Student: The target is a phage metallopeptidase domain-containing protein from Burkholderiales.

Its sequence is: MKWLTRDTVRAPYLLLCLTEAEYARAVRHCAVRNPEGWLDEERQAACVHTWEKDGALVCVVCLAPDSLERDPVAVILTLVHEAVHVFQRMCDSIGESAPSREFEAYSIERISEALIFEYRRRYQGGKP

The starting minibinder is: SNEVLGLSPQEILEFFKRLKDEEYFRNLISSMSEKDAKRFLAASIAILIKAIKIVDPGSKVEPDNFDFDKMSVDDLHELVKKLVDILESKLN

Co-folded model of the target and the binder:
């Protein structure tokens, strides 16, 4: 099979998990065997889990509950940081070691926007 | 639109000005390789330039004005700090 352009690469399935229960549902949905723990809450503010389901890349970003309550400014920057990791995993999955700067910037912006939008939606809807 | 990442230029300033704090910045990128730290900084620069362009469409600041491949992490961080200052100046 011949790739036509890199900008037609299939985007990963992306999920934001704010609780271990949400992560556990994603694990069950993807039928992940021997899953990693969702987050080492004592050492990590966030992490990215990467799986494959039906030939598609799945990226699950987990975010520590404490950072939601303590410093929402830091959460936004943490989500941009995690978007870089998601982009790295996307590049790894397609064998891309030297993406163009335009593709990189566009991809990280779109991933960041998706994560930040979902975080704000839950933060607004989830807080009394 | 008047937004970047679904955020206003004022929100972009409030969130990204934290990157001027050296200890905070170093902690934020401490788990990243040099390559990924540069990706984070390049993305931050692009985001800040977009916010600046929303506030001042006549600004001559463009991502293409910088040779990111030749800039160190420290060079890129200094550029982020300068762009934060520019955005803050235009919003005041």
């Amino acid at each position: 099979m011949k790739w036509l352009t890199r900008d037609t690469v299939r985007a990963p399935y992306l999920l934001l998990c704010l609780t271990e229960a949400e992560y556990a549902r994603a694990v069950r949905h993807c039928a992940v065997r021997n899953p990693e723990g969702w987050l080492d809450e004592e050492r990590q503010a966030a992490c990215v889990h990467t799986w494959e389901k039906d030939g598609a890349l799945v990226c699950v970003v987990c975010l520590a509950p404490d950072s939601l309550e303590r410093d929402p400014v830091a959460v936004i920057l943490t989500l941009v940081h995690e978007a870089v990791h998601v982009f790295q995993r996307m590049c790894d999955s397609i064998g891309e070691s030297a993406p163009s700067r335009e593709f990189e910037a566009y991809s990280i912006e779109r991933i960041s926007e998706a994560l930040i939008f979902e975080y704000r939606r839950r933060y607004q809807g989830g807080k009394p | 639109s008047n937004e970047v990442l679904g955020l206003s230029p004022q929100e972009i300033l409030e969130f990204f000005k934290r990157l001027k704090d050296e200890e905070y910045f170093r902690n934020l990128i401490s788990s990243m390789s040099e390559k990924d730290a540069k990706r984070f900084l390049a993305a931050s620069i692009a985001i800040l330039i977009k916010a600046i362009k929303i506030v001042d469409p006549g600004s001559k600041v463009e991502p293409d004005n910088f040779d990111f491949d030749k800039m160190s992490v420290d060079d890129l961080h200094e550029l982020v700090k300068k762009l934060v200052d520019i955005l803050e100046s235009k919003l005041n």

Tutor: Every structure and binding outcome here is a prediction, with no affinity measurement behind it.

Student: What does L7D+I47V do to the binder?

Tutor: It is predicted to impair binding severely. At the start, the binder's Leu7 rests against target Arg120 from a loop, while its Ile47, in helix 3, only grazes target Glu109. The mutant has no reliable modelled placement. Aspartate may be a poor substitute for leucine against the hydrocarbon stem of that arginine, but the effects of the two edits cannot be separated.

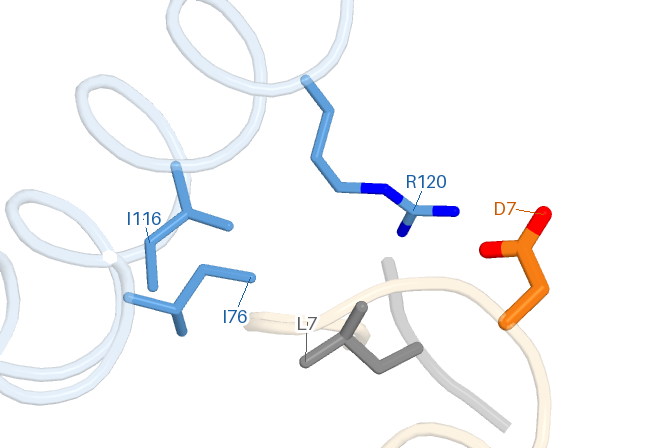
L7D, with the old side chain in gray, the new one in orange, and target Ile76, Ile116 and Arg120 in blue. Each close-up shows one of several predicted models, with close polar atoms joined by dashes; the description keeps to bonds found in a majority of the models.

Student: What about K50R?

Tutor: This edit is predicted to impair binding. Lys50, in binder helix 3, lies against target Glu109 and forms a salt bridge with it. Arginine does both too, so the contacts do not explain the loss.

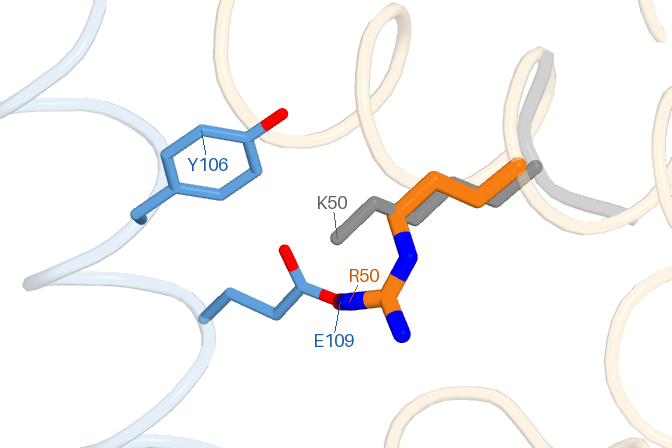
K50R beside target Tyr106 and Glu109.

Student: How does R39L fare?

Tutor: Predicted binding is about unchanged, so the start remains the running best. Arg39, in binder helix 3, touches target Val84, Phe87 and Glu104, forming a salt bridge with the last. Leucine gives up that bridge and sits against Val84, Gln88, Glu104 and Ile108. Elsewhere, binder Asp36 gains a hydrogen bond to target Gln88 and binder Asp69 a salt bridge to target Arg101, while binder Met32 leaves Val84. The gains and losses may cancel.

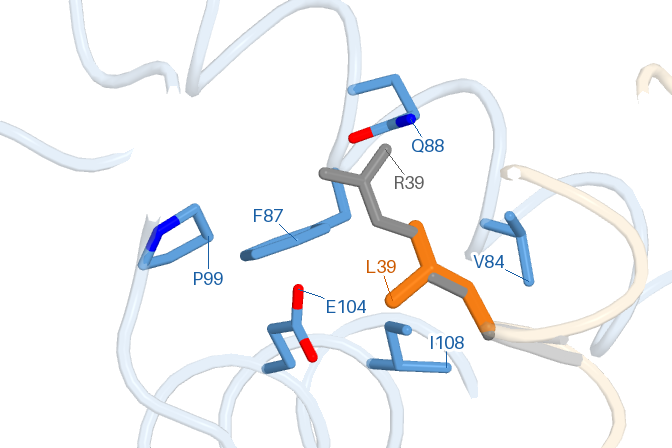
R39L among target Val84, Phe87, Gln88, Glu104 and Ile108.

Student: And L7P?

Tutor: Proline is predicted to impair binding. The mutant cannot be placed on the target with any certainty, so what replaces leucine's contact with target Arg120 is unknown. Proline restricts the backbone and, like aspartate, lacks leucine's nonpolar reach, either of which could matter in this loop.

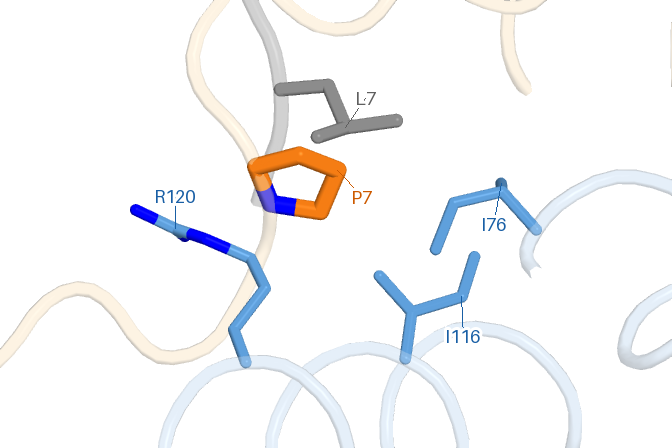
L7P near target Ile76, Ile116 and Arg120.

Student: What happens with L28V?

Tutor: It is predicted to impair binding sharply. Leu28, in binder helix 2, only brushes target Leu77, Thr78 and His81, and with valine no dependable complex emerges. A shorter side chain probably falls further from that surface, and valine's branching next to the backbone also suits helices less well.

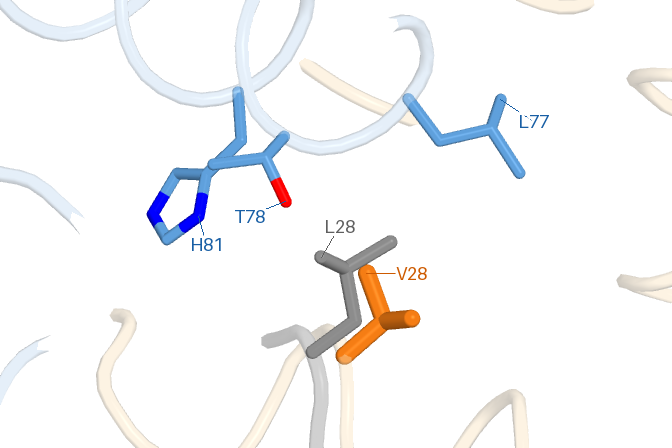
L28V facing target Leu77, Thr78 and His81.

Student: What is the effect of F40Y?

Tutor: Though it adds only a hydroxyl, it is predicted to impair binding greatly. Phe40, in binder helix 3, nestles against target Val80, His81 and Val84. The mutant has no trustworthy bound structure, but a reasonable inference is that this largely nonpolar patch offers the hydroxyl neither room nor a well-placed hydrogen-bond partner.

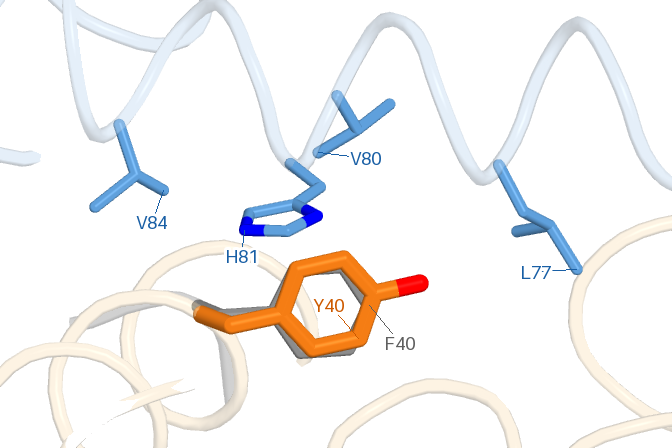
F40Y with target Leu77, Val80, His81 and Val84.

Student: How about L28F?

Tutor: This one is predicted to improve binding, and it becomes the running best. Where leucine hardly reached the target, phenylalanine settles against its Leu77 and Thr78. The larger ring seems to fill a gap, which also fits the result with valine. Binder Asp36 gains a hydrogen bond to target Gln88, although it and binder Met32 lose touch with target Val84, and binder Arg18 with target Leu77.

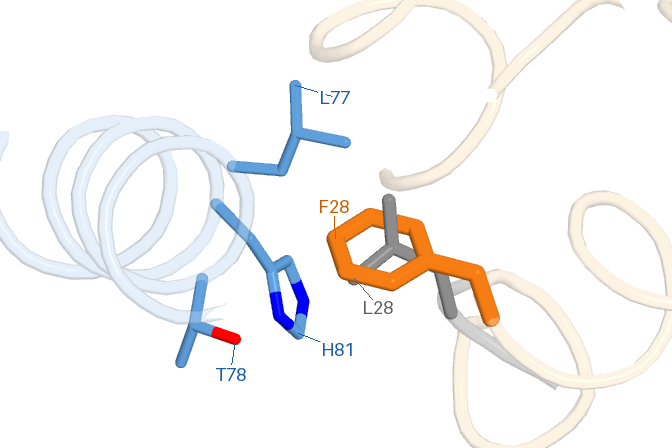
L28F facing target Leu77, Thr78 and His81.

Student: With Phe28 in place, what does L19V+A46R do?

Tutor: The pair is predicted to impair binding and is dropped. In binder helix 1, Val19 touches target Leu77 as leucine did. In helix 3, Arg46 leans on target Ala105, which alanine scarcely reached. Binder Arg18 regains Leu77, but the hydrogen bond to target Gln88 disappears, as does the contact of binder Ala43 with target Ile108. The bulky arginine may shift helix 3, or valine may cover Leu77 less well.

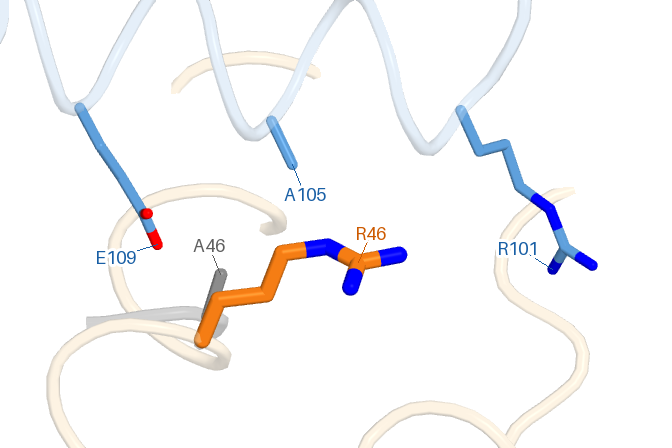
A46R near target Arg101, Ala105 and Glu109.

Student: What about R39W?

Tutor: Tryptophan is predicted to impair binding badly. In the running best, binder Arg39 lies against target Val84 and forms a salt bridge with target Glu104, whereas the mutant finds no convincing fit. Leucine lost that bridge at no net cost, so the large, rigid ring is the likelier problem.

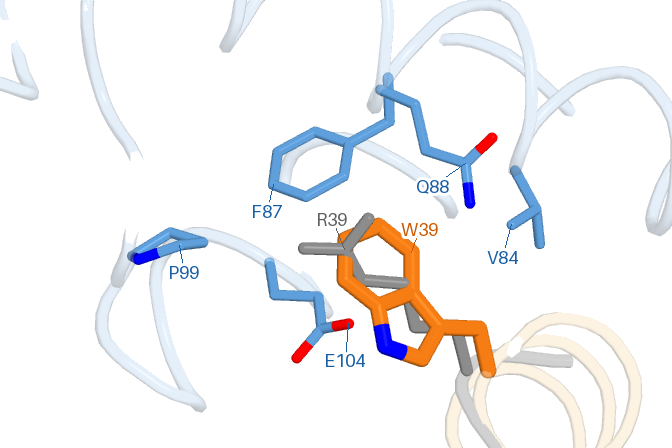
R39W among target Val84, Phe87, Gln88, Pro99 and Glu104.

Student: And R39A?

Tutor: It is predicted to improve binding greatly, and it joins L28F in the running best. Alanine keeps the contact with target Val84 and gives up the salt bridge to Glu104. No new contact explains the gain. With leucine neutral and tryptophan very unfavorable, the series suggests a tight spot where a small side chain lets helix 3 sit more comfortably.

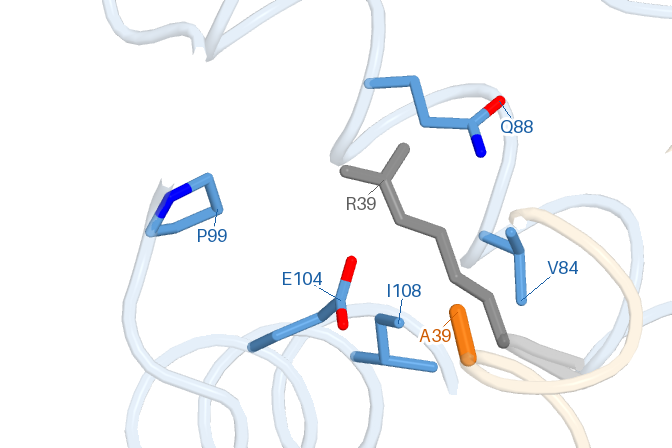
R39A among target Val84, Gln88, Glu104 and Ile108.

Student: How does F28D+F40W compare with that?

Tutor: Together they are predicted to impair binding severely. Binder Phe28 had covered target Leu77 and Thr78, and binder Phe40 target Val80 and His81, but the mutant's placement is too uncertain to read. Aspartate would bring a charge to a mostly nonpolar surface, and tryptophan may be too large for its site. Either could be enough.

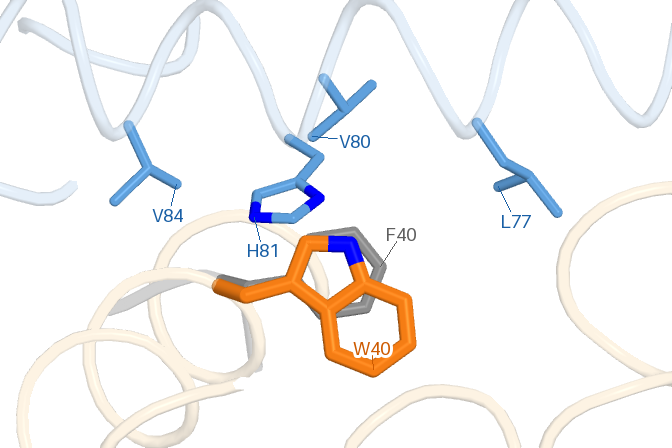
F40W with target Leu77, Val80, His81 and Val84.

Student: What does L19I do?

Tutor: The swap is predicted to impair binding. Both side chains touch target Leu77, so the contacts give no clear reason. Isoleucine, like the valine tried here earlier, branches next to the backbone, and leucine's shape may simply suit this helical position better.

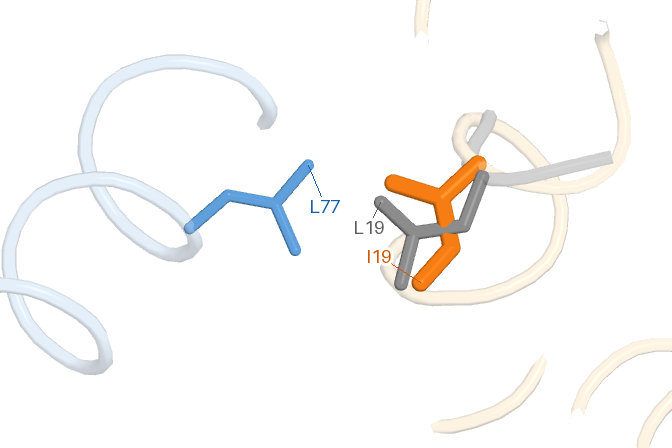
L19I beside target Leu77.

Student: What comes of F15V?

Tutor: Valine is predicted to improve binding, so the running best now carries F15V+L28F+R39A. Phe15, in binder helix 1, contacts target Val73 and Ile76. Valine keeps both and also meets Leu77. Removing the ring may let the helix settle more snugly on this hydrophobic patch.

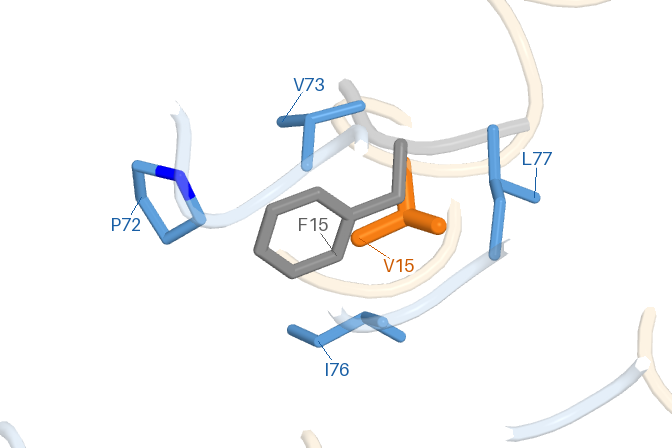
F15V against target Pro72, Val73, Ile76 and Leu77.

Student: And D64S?

Tutor: Predicted binding stays about the same, and the edit is not kept. In the starting design, the binder's loop residue Asp64 lay near the like charge of target Glu102. In the running best it has no lasting target contact, and neither does serine, so there is probably little repulsion to relieve.

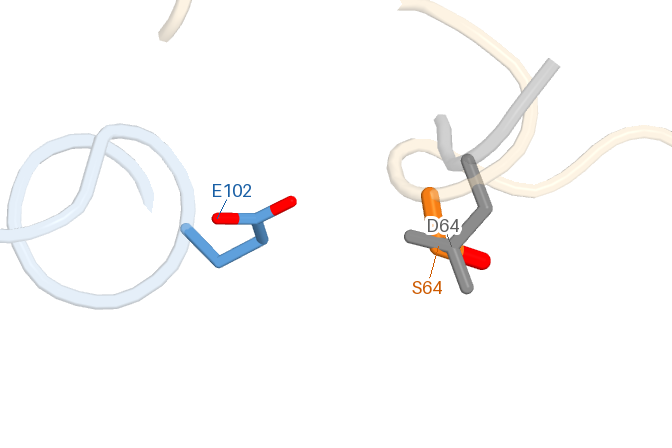
D64S with target Glu102.

Student: What about D69K?

Tutor: It is predicted to leave binding essentially unchanged, so the running best stands. Asp69, in a binder loop, forms a salt bridge with target Arg101, while lysine makes no persistent contact. The bridge seems to be worth little, as is common for charge pairs exposed to water.

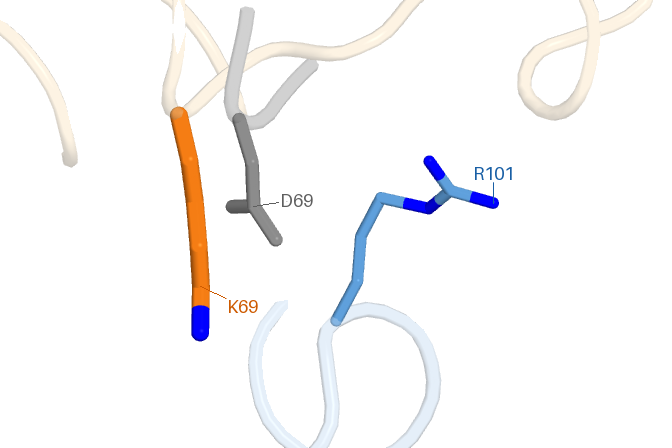
D69K with target Arg101.

Student: What does F40R do?

Tutor: Arginine is predicted to impair binding drastically. Binder Phe40 sits against target Val80 and His81 in the running best, while the mutant yields no credible complex. Burying a charge on this mostly nonpolar patch is probably costly. With tyrosine also strongly disfavored, the site seems best suited to phenylalanine's plain ring.

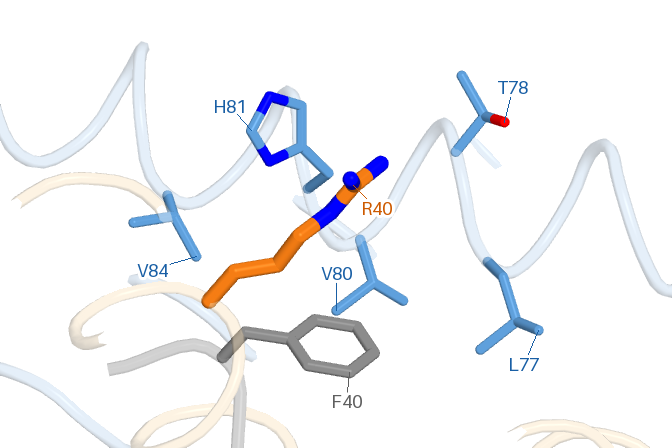
F40R with target Leu77, Thr78, Val80, His81 and Val84.

Student: How does L5Y+K50Y fare?

Tutor: This combination is predicted to impair binding. The binder's loop residue Leu5 lies against target Glu109 and Ile116, whereas Tyr5 meets target Phe117 instead. Binder Tyr50 still touches Glu109 but cannot form lysine's salt bridge, and binder Gly6 loses a backbone hydrogen bond to target Glu113. New contacts from binder Ala46, Ile47 and Asp67 to target Ala105, Val80 and Arg101, respectively, apparently fail to compensate. Neither edit can be blamed alone.

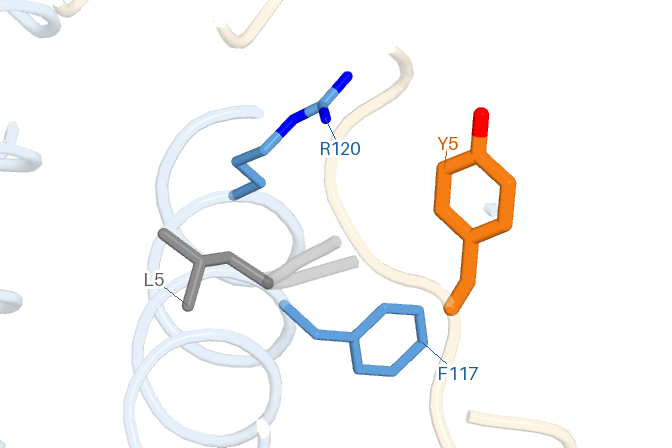
L5Y near target Phe117 and Arg120, with the old binder laid onto the new pose.

Student: What happens with K35D+A46V?

Tutor: These edits are predicted to improve binding, and both enter the running best. In binder helix 3, Lys35 only skimmed target Gln88. Asp35 forms a salt bridge and a backbone hydrogen bond with target Arg101, although it sits near the like charge of target Glu104. Binder Val46 rests on target Tyr106, where alanine had just grazed Ala105. The binder's Lys38 and Ala42 also reach Arg101 and its Leu7 reaches target Ile76, while its Gly6 loses the hydrogen bond to target Glu113. Charge pairing and added nonpolar contact could both contribute, but neither edit is tested alone.

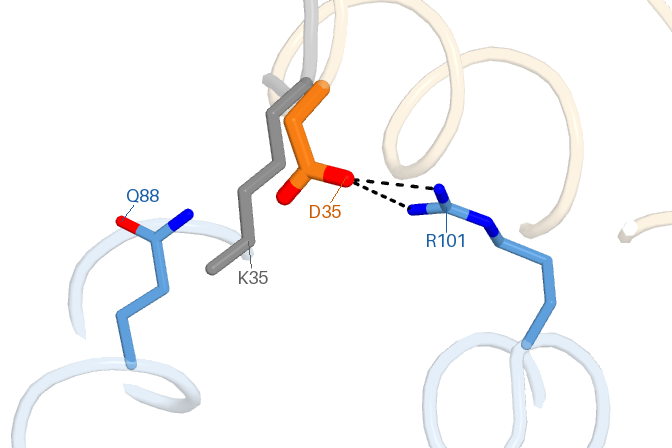
K35D near target Gln88 and Arg101.

Student: And V15I+Y24F?

Tutor: That mutant is predicted to impair binding. Binder Ile15 touches target Val73, Ile76 and Leu77 just as valine does, and Phe24, in binder helix 2, keeps tyrosine's contact with Leu77. Binder Phe40 gains Leu77 and binder Val46 gains target Ala105, while binder Leu7 loses Ile76. These shifts do not clearly explain the result. Extra bulk at position 15 or the missing hydroxyl at 24 could be responsible.

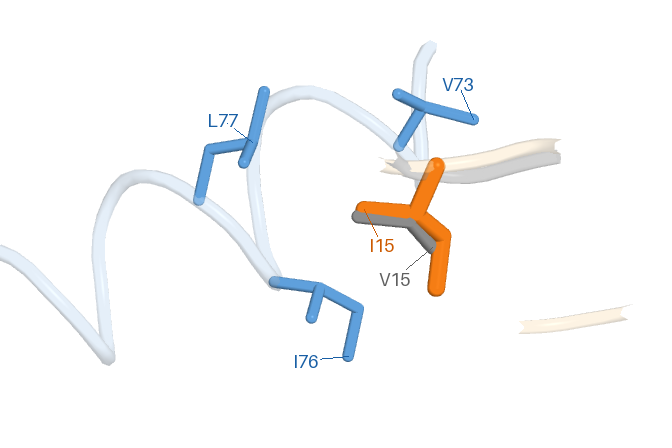
V15I against target Val73, Ile76 and Leu77.

Student: Which design ranks highest overall?

Tutor: The one carrying F15V+L28F+K35D+R39A+A46V. Together these edits are predicted to improve binding greatly over the start, and the interface is modelled with confidence.

Its sequence is: SNEVLGLSPQEILEVFKRLKDEEYFRNFISSMSEDDAKAFLAASIVILIKAIKIVDPGSKVEPDNFDFDKMSVDDLHELVKKLVDILESKLN

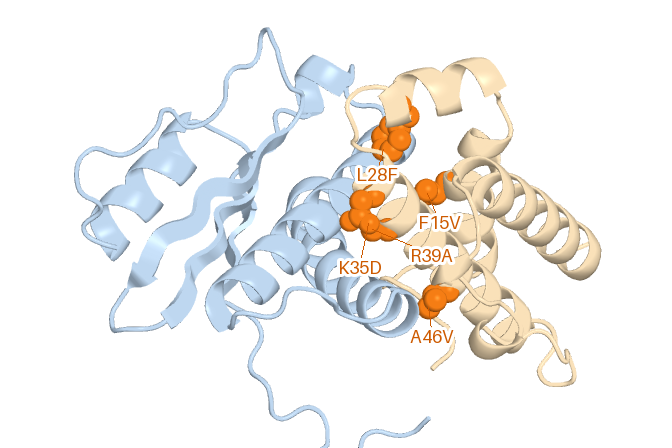
The whole final complex, with the target in pale blue, the binder in pale orange and the side chains that differ from the start as orange spheres.

Student: What does this target want from a binder?

Tutor: The predictions favor well-fitted nonpolar side chains along the target helix from Val73 to Val84. Target Leu77 is the hub, surrounded by binder Val15, Phe16, Arg18, Leu19, Tyr24 and Phe28. Size has to be matched site by site on the binder: valine at 15, leucine at 19, phenylalanine at 28, alanine at 39, and phenylalanine at 40 against target Val80 and His81.

Around that core, they favor keeping binder Leu5 against target Ile116, Leu7 against target Arg120, and Lys50 paired with target Glu109. They also favor binder Asp35 and Val46, taken together, facing target Arg101 and Tyr106. The charges at binder loop positions 64 and 69 appear to matter little.

They disfavor tryptophan at binder position 39, a smaller side chain at 28, proline at 7, and a hydroxyl or a charge at 40. Even conservative swaps, such as isoleucine at 19 or arginine at 50, are predicted to impair binding.